# Mutating a nanobody against a DUF3892 protein

The target is a DUF3892 domain-containing protein from Lentilactobacillus.

Target sequence: MIHQIVAIRLRTYSKGKQASPENIDLIKQASGKIELIQATAANIIRGDHYFYILGNGTYEITYDYDHDNALYIKTKNSLSRHDRLLDLPRI

Starting nanobody, numbered sequentially along the chain: QWQLVESGGGLVQAGGSLRLSCTASGFTSSGSLDGWYRQTAGNEREWVAFIGPRGSTTYADSVKGRFTISRDNAKNTVYLQMNSLKPEDTAVYYCAAADKVTKEPSWGQGTPVTVSS

Here is the predicted structure of the unmutated complex.
Amino acid sequence: MIHQIVAIRLRTYSKGKQASPENIDLIKQASGKIELIQATAANIIRGDHYFYILGNGTYEITYDYDHDNALYIKTKNSLSRHDRLLDLPRI
Amino acid sequence: QWQLVESGGGLVQAGGSLRLSCTASGFTSSGSLDGWYRQTAGNEREWVAFIGPRGSTTYADSVKGRFTISRDNAKNTVYLQMNSLKPEDTAVYYCAAADKVTKEPSWGQGTPVTVSS
Repeated sequence: MIHQIVAIRLRTYSKGKQASPENIDLIKQASGKIELIQATAANIIRGDHYFYILGNGTYEITYDYDHDNALYIKTKNSLSRHDRLLDLPRI
Repeated sequence: QWQLVESGGGLVQAGGSLRLSCTASGFTSSGSLDGWYRQTAGNEREWVAFIGPRGSTTYADSVKGRFTISRDNAKNTVYLQMNSLKPEDTAVYYCAAADKVTKEPSWGQGTPVTVSS
């Protein structure tokens, strides 16, 4: 299955702090389905592909673990400290 | 490289309970994301539950409140306690473990669960 992400939700954090992909807890698919990032990771594990579109670019999603071994999603092969996933609209 | 073996499946009446087990052998502790999926004929595997490296749990909406995932690290075993079973829970249940580094999943062979009305 192939899924487009159109919006994200960040966990509550203090205003003025830099957002990171590790702060995302929900995504919204183009179908209107809202899901936990754990469900997104589960679907990637079974072989599904997630992507988003910004401007002329199409970006694939992967999952990873932060320094506390907590699950998060991010743009695949991002070499930037500024993950474009964070530029998506908020839920 | 990992060998995952499910057990505990079978035939049960609606409203009943089953406990599934998934035991890892030959497994090093690099894989920290463990979960259960299920599959009916003609459909893709559906996610059921995850247990994270620090023991946090998440569930698909269809099973929340009825199923509980847990882990016994001493036995390298992940459990799925299934309560208040319904005929729509009938499926082959698979456990999975995703390698933390490579992200490659390992799958068990599946254990069939049939819930009769």

All structures and outcomes here are computed predictions, not measurements.

## CDR2 and the neighbouring loops

Binder T58, in CDR2, rests against Q38 on a target helix. How does the T58Y candidate bind compared with the starting sequence?

Result: It is predicted to bind more weakly, so the start remains the parent sequence. Tyrosine still meets Q38 and binder P53 gains target A70, but binder L33 loses target Y65, and binder F50 loses target A42 and I45. The bulky ring may push the nanobody off those contacts.

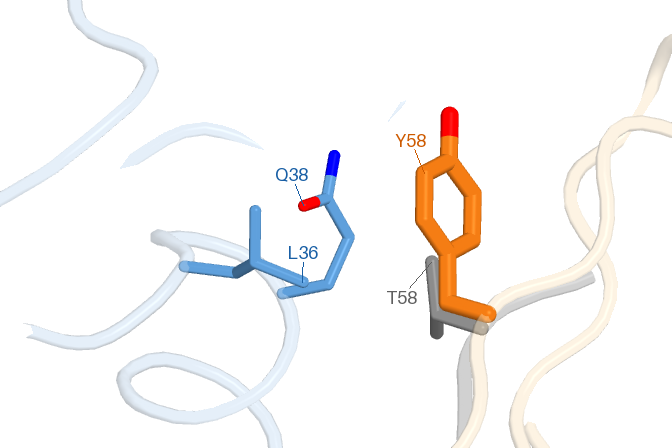
T58Y beside target L36 and Q38, with the old side chain gray, the new one orange and target residues blue. These views use one predicted model apiece and draw its polar contacts as dashes; the discussion ignores those that don't recur across predictions.

In CDR2, binder G52 has no steady contact and R54 only grazes target D68. What does G52N/R54N do to affinity?

Result: Predicted affinity increases, and this candidate becomes the parent sequence. N52 brushes target N69 and L71, while N54 hydrogen-bonds to the D68 backbone and lies against N69. Binder P53 gains target Y65, though binder K103 stops packing against target D64. CDR2 probably fits better, but neither mutation can be credited alone.

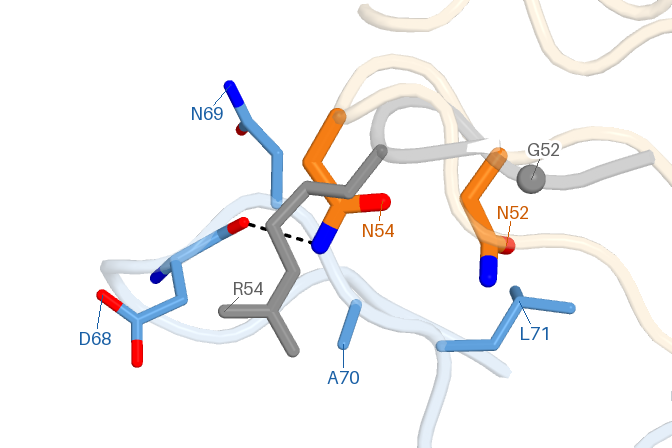
G52N/R54N with target D68, N69, A70 and L71.

Binder S32, in CDR1, has no lasting contact, while K100, in CDR3, leans on target Y65 and hydrogen-bonds to N69. Is binding lost with S32A/K100R?

Result: No, predicted binding is about the same, and the parent sequence is kept. A32 finds no steady partner and R100 reproduces the lysine's contacts, although binder K103 loses its salt bridge to target D64. One long, basic side chain seems able to replace another at position 100.

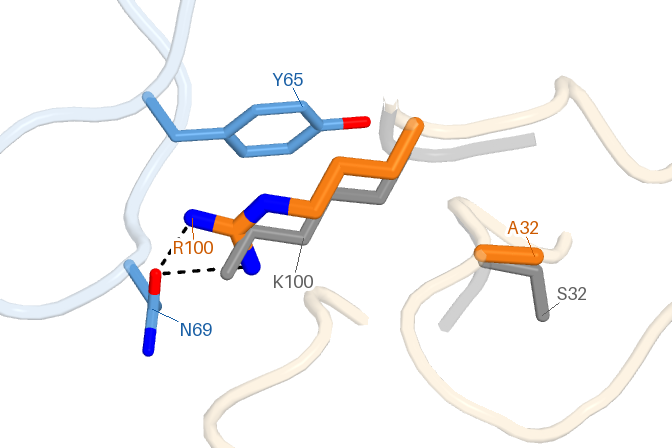
S32A/K100R with target Y65 and N69.

How does a candidate with T58I, replacing the threonine against target Q38, bind compared with the parent sequence?

Result: It is predicted to bind far more weakly. I58 reaches target L36 as well as Q38, and binder Y37 gains target R46. However, binder W47 and F50 lose Q38, and binder N54 loses its hydrogen bond to target D68. The added hydrophobic bulk appears to unsettle its neighbours.

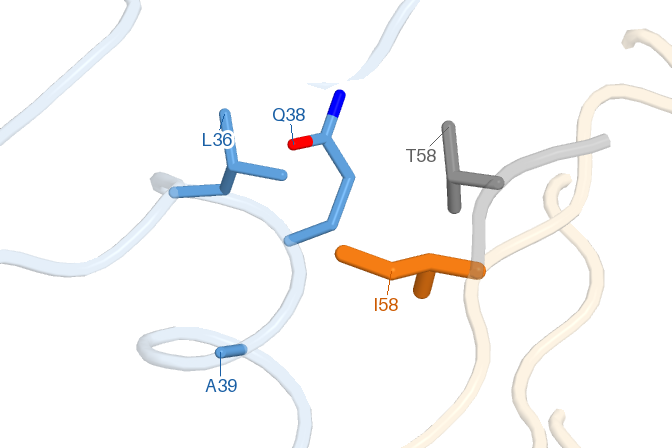
T58I with target L36, Q38 and A39.

## Around target I45 and Y65

Binder A98, in CDR3, only skims target I45 on the helix and Y63 on a strand. How does A98V affect affinity?

Result: Computed affinity rises, and A98V joins the parent sequence. Valine settles against I45, and binder K103 trades its salt bridge with target D64 for a hydrogen bond to the Y63 backbone. Binder F50 loses target Q38. The branched, nonpolar side chain probably fills space that alanine leaves beside I45.

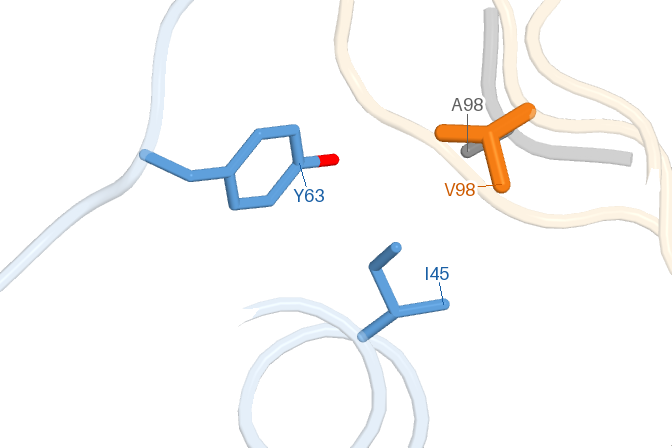
A98V with target I45 and Y63.

Binder K100 lies along target Y65 and hydrogen-bonds to N69. Is binding lost with K100F?

Result: Yes, predicted binding declines sharply. No reliable bound arrangement emerges, so the new contacts are unknown. Lysine offers both a flexible hydrocarbon stem and a polar tip, and a rigid ring without a hydrogen-bond donor may be unable to do both jobs.

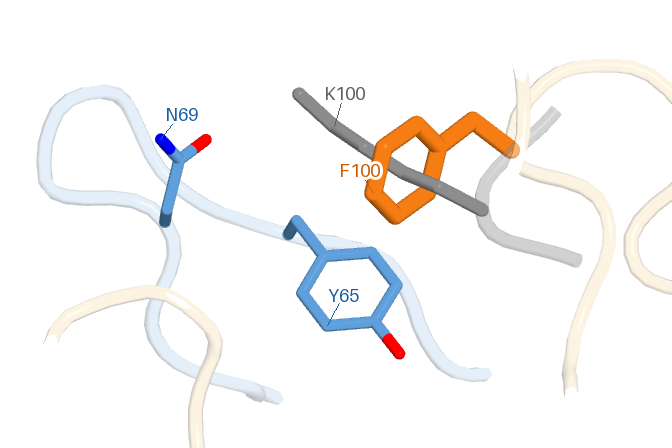
K100F with target Y65 and N69.

Binder L33, in CDR1, nestles against target strand residues Y65 and L71. How does the L33F candidate compare with the parent sequence?

Result: It is expected to bind much more weakly. F33 keeps both partners and adds target I45, while binder F50 gains target Q38 and binder N52 gains target A70. Binder K103 switches from the target Y63 backbone back to the D64 salt bridge. These contacts do not readily explain the drop, though the ring may crowd the site.

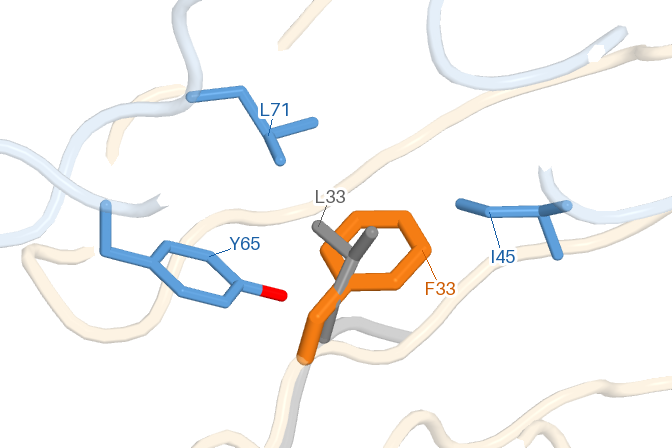
L33F with target I45, Y65 and L71.

Binder P53, in CDR2, sits against target Y65 and N69, the same residues that binder K100 engages. What is the effect of P53S/K100R on affinity?

Result: Modelled affinity falls steeply, and the nanobody cannot be placed with confidence. Since K100R is tolerated alongside S32A, losing the proline is the likelier cause, although this candidate does not separate the mutations.

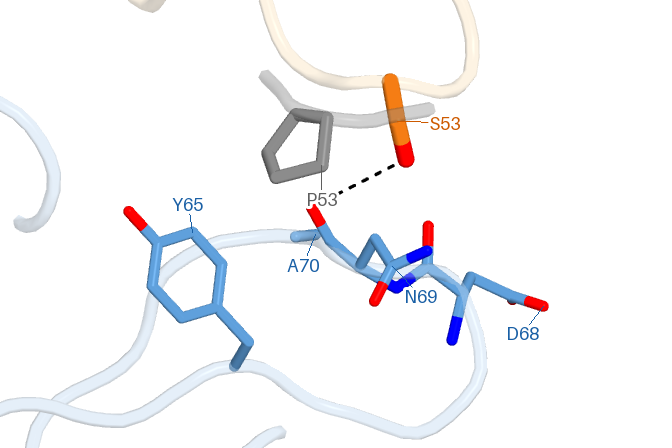
P53S with target Y65, D68, N69 and A70.

Binder V101, in CDR3, makes no consistent contact with the target. Is binding lost with V101I?

Result: No, it is predicted to be preserved, and the parent sequence stays. Isoleucine also finds no steady partner, though binder F50 regains target Q38. This side chain probably lies too far from the target for an extra carbon to matter.

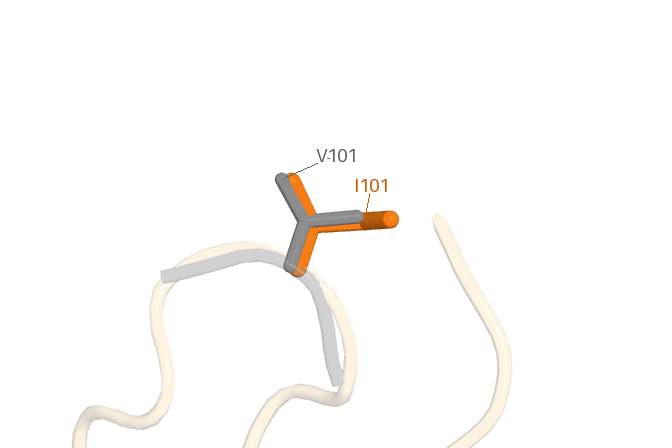
V101I, with no target residue close enough to draw.

How does a candidate with only P53S, removing the proline against target Y65 and N69, bind relative to the parent sequence?

Result: It is predicted to bind far more weakly, with no dependable bound pose. The serine substitution is therefore damaging without K100R. Proline may both restrain the CDR2 backbone and give Y65 a compact nonpolar surface.

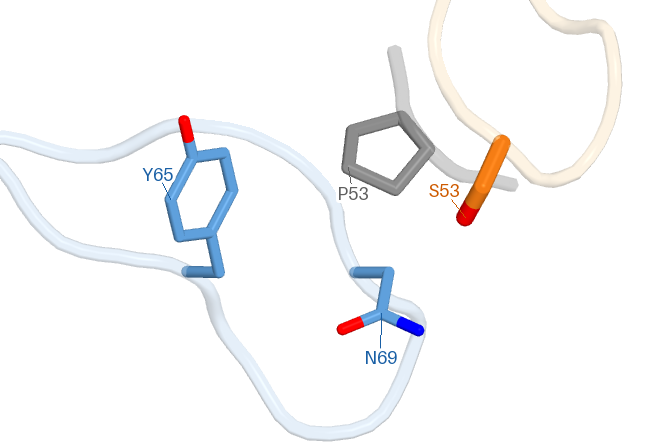
The P53S variant laid onto the parent's pose, with target Y65 and N69.

Binder P105, in CDR3, presses on target I45. What does P105G do to affinity?

Result: Predicted affinity decreases greatly, and the complex is too uncertain to assign contacts. Glycine removes the ring that covers I45 and frees the backbone, either of which could account for the loss.

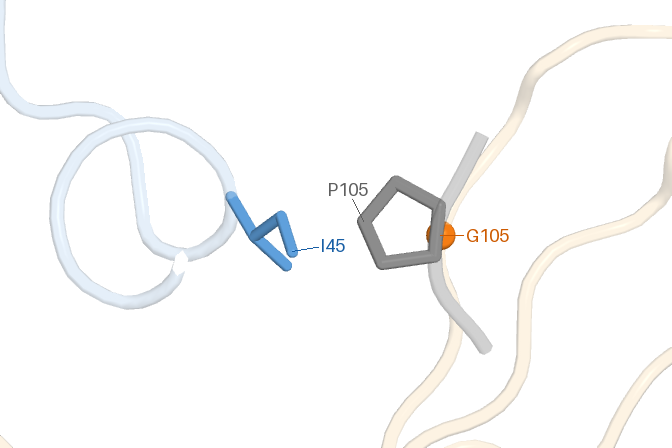
The P105G variant laid onto the parent's pose, with target I45.

Is binding lost with P105L, which replaces the same proline beside target I45 with leucine?

Result: Yes, computed binding drops heavily, again without a trustworthy pose. Leucine is nonpolar, so hydrophobicity alone seems insufficient. Together with P105G, this suggests that proline's shape or its hold on the loop matters.

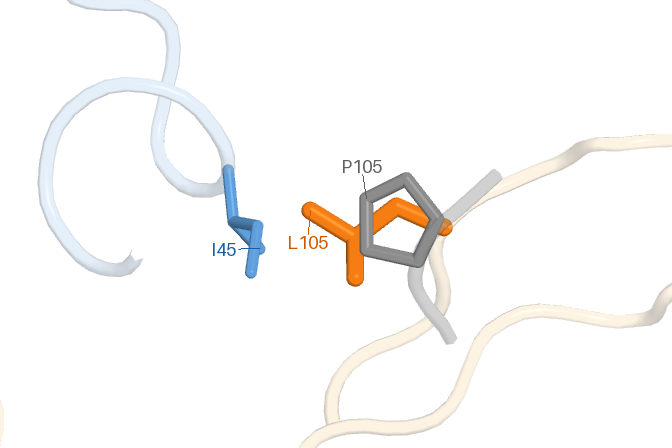
The P105L variant laid onto the parent's pose, with target I45.

## CDR2, from target Q38 to N69

Binder T58 contacts target Q38. How does the T58Q candidate bind compared with the parent sequence?

Result: It is predicted to bind much more weakly, and its placement is uncertain. Aromatic, aliphatic and polar replacements all do worse here. Each is larger than threonine, which points to limited room.

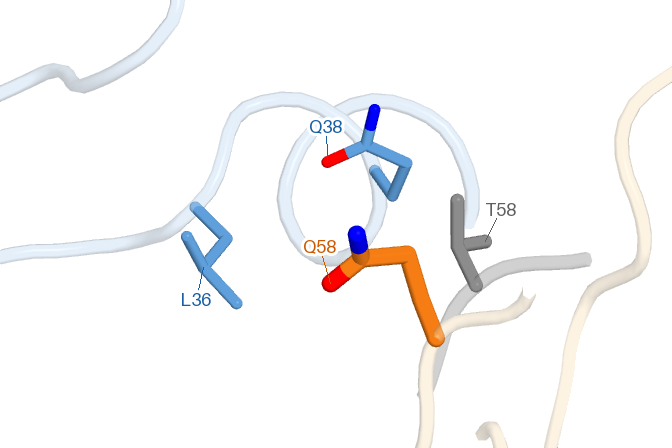
T58Q with target L36 and Q38.

Binder N54 touches target D68 and N69 and hydrogen-bonds to the D68 backbone. Binder K103, in CDR3, lies against target Y63 and hydrogen-bonds to its backbone. How does N54R/K103I affect affinity?

Result: Expected affinity is far lower, and no convincing complex emerges. Isoleucine cannot make lysine's side-chain hydrogen bond, and arginine returns bulk to position 54. Either mutation, or both, could be responsible.

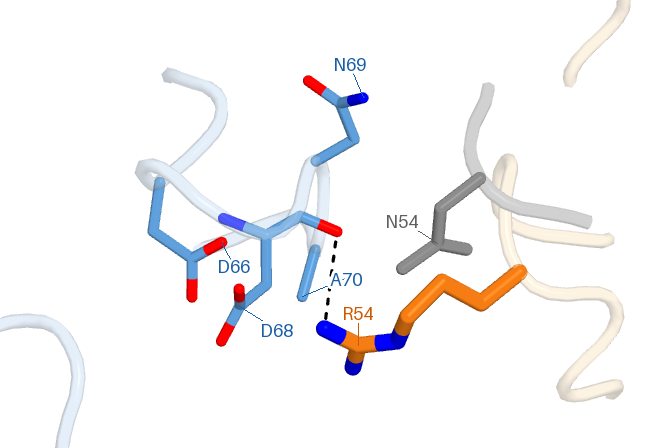
N54R with target D66, D68, N69 and A70.

Is binding lost with P53I, which puts isoleucine where proline meets target Y65 and N69?

Result: Yes, predicted binding declines severely, leaving no clear pose to inspect. A nonpolar replacement fares poorly just as serine does, which suggests that the loop depends on proline's ring geometry.

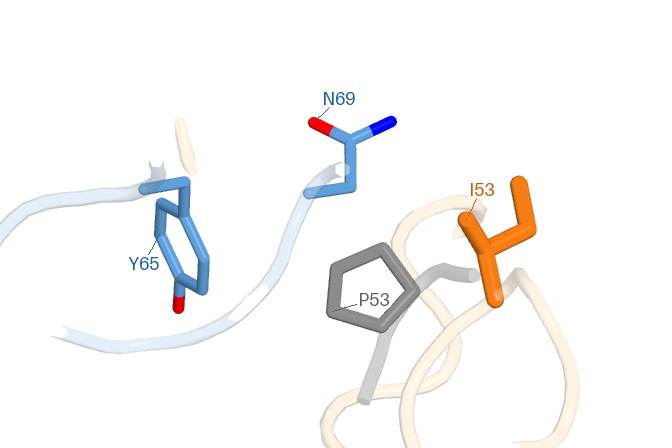
The P53I variant laid onto the parent's pose, with target Y65 and N69.

Binder F50, in CDR2, spans target A42 and I45 on the helix and L71 on a strand. How does the F50M candidate compare with the parent sequence?

Result: It is modelled to bind far more weakly. Methionine keeps A42 and L71 and gains target Q38, but loses I45. Binder L33 parts from target L71, binder N54 stops packing against target D68, and binder K103 exchanges its hydrogen bond to target Y63 for packing and a salt bridge with D64. A flexible chain probably fills this hydrophobic patch less well than a flat ring.

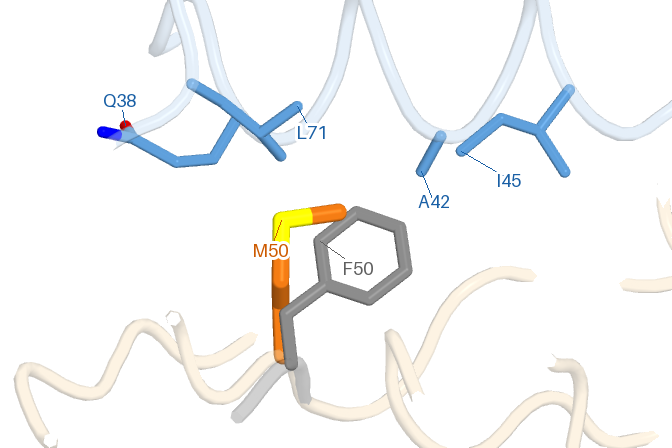
F50M with target Q38, A42, I45 and L71.

Binder N54 rests on target D68 and N69, hydrogen-bonding to the D68 backbone. What is the effect of N54G on affinity?

Result: Predicted affinity increases, and N54G is carried into the parent sequence. Glycine gives up the hydrogen bond and merely brushes N69, so the contacts do not explain the gain. It may let the backbone turn more comfortably after binder P53.

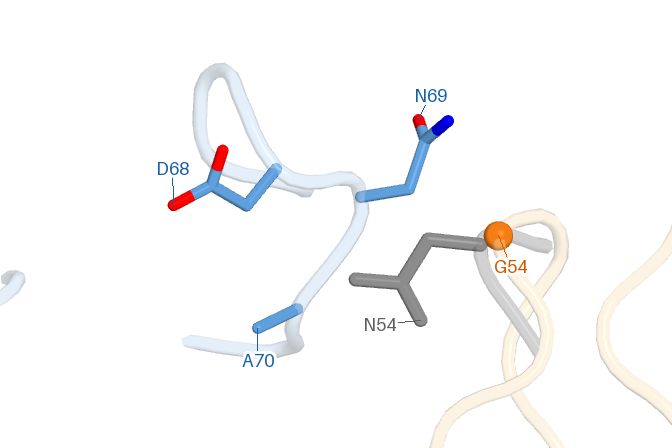
N54G with target D68, N69 and A70.

Binder P53, now followed by glycine, still contacts target Y65 and N69. Is binding lost with P53S in this setting?

Result: Yes, predicted binding falls sharply. Serine keeps N69 and hydrogen-bonds to the target D68 backbone, but loses Y65. Binder L33 loses target Y65 and L71, and binder F50 swaps target I45 for Q38. New contacts from binder V98 and K103 to target Y63 apparently cannot offset the lost hydrophobic packing.

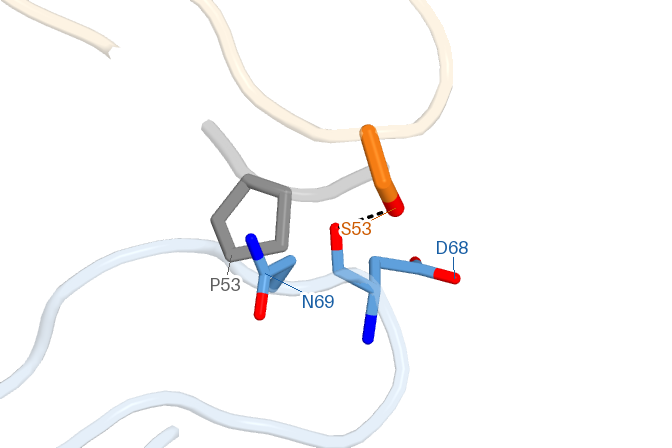
P53S with target D68 and N69, the parent binder laid onto the new pose.

How does a candidate with P53R, placing arginine where proline touches target Y65 and N69, bind compared with the parent sequence?

Result: It is predicted to bind far more weakly, with no reliable placement on the target. Like serine and isoleucine, arginine lacks the compact, constraining ring that this position appears to need.

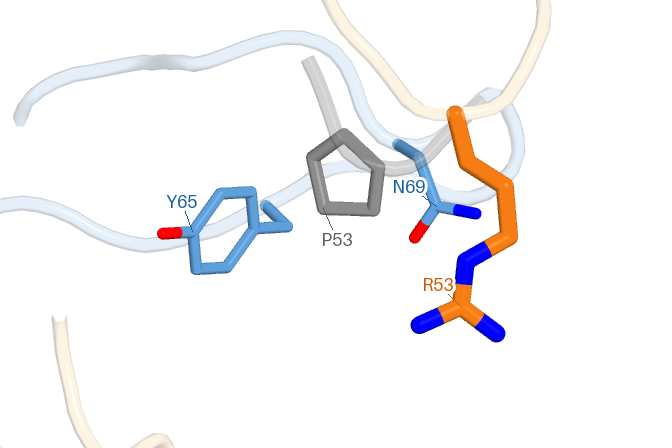
The P53R variant laid onto the parent's pose, with target Y65 and N69.

## The whole interface

The best design carries G52N/R54G/A98V relative to the start, with position 54 reaching glycine by way of asparagine. It is predicted to bind far better than the starting nanobody, and its interface is modelled with confidence.

Final sequence: QWQLVESGGGLVQAGGSLRLSCTASGFTSSGSLDGWYRQTAGNEREWVAFINPGGSTTYADSVKGRFTISRDNAKNTVYLQMNSLKPEDTAVYYCAAVDKVTKEPSWGQGTPVTVSS

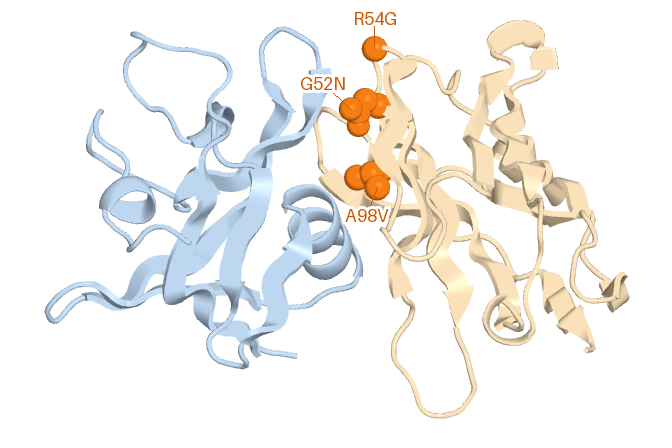
The final complex, with the target pale blue, the binder pale orange and side chains that differ from the start as orange spheres.

The predictions favor close nonpolar packing over target A42, I45, Y65 and L71. On the binder, that means an aromatic ring at F50, leucine at 33, a small branched side chain at V98, and prolines at 53 and 105. Binder framework residues Y37, E44, R45, W47 and W107 also contact the target helix from Q38 to R46, though their contribution is untested.

Around that patch, the predictions favor a long, basic side chain at binder position 100 to meet target Y65 and N69, and a small threonine at 58 beside target Q38. Glycine is the preferred residue at binder position 54. Binder N52 and K103, the latter hydrogen-bonded to the target Y63 backbone, belong to the best design, but neither position is tested alone.

The changes to avoid, by these predictions, are replacing either proline, enlarging binder positions 33 or 58, exchanging the F50 ring for methionine, and putting phenylalanine at 100. Extra contacts alone do not ensure stronger predicted binding, and this target appears to reward side chains that fit the available space and preserve the shape of the loops.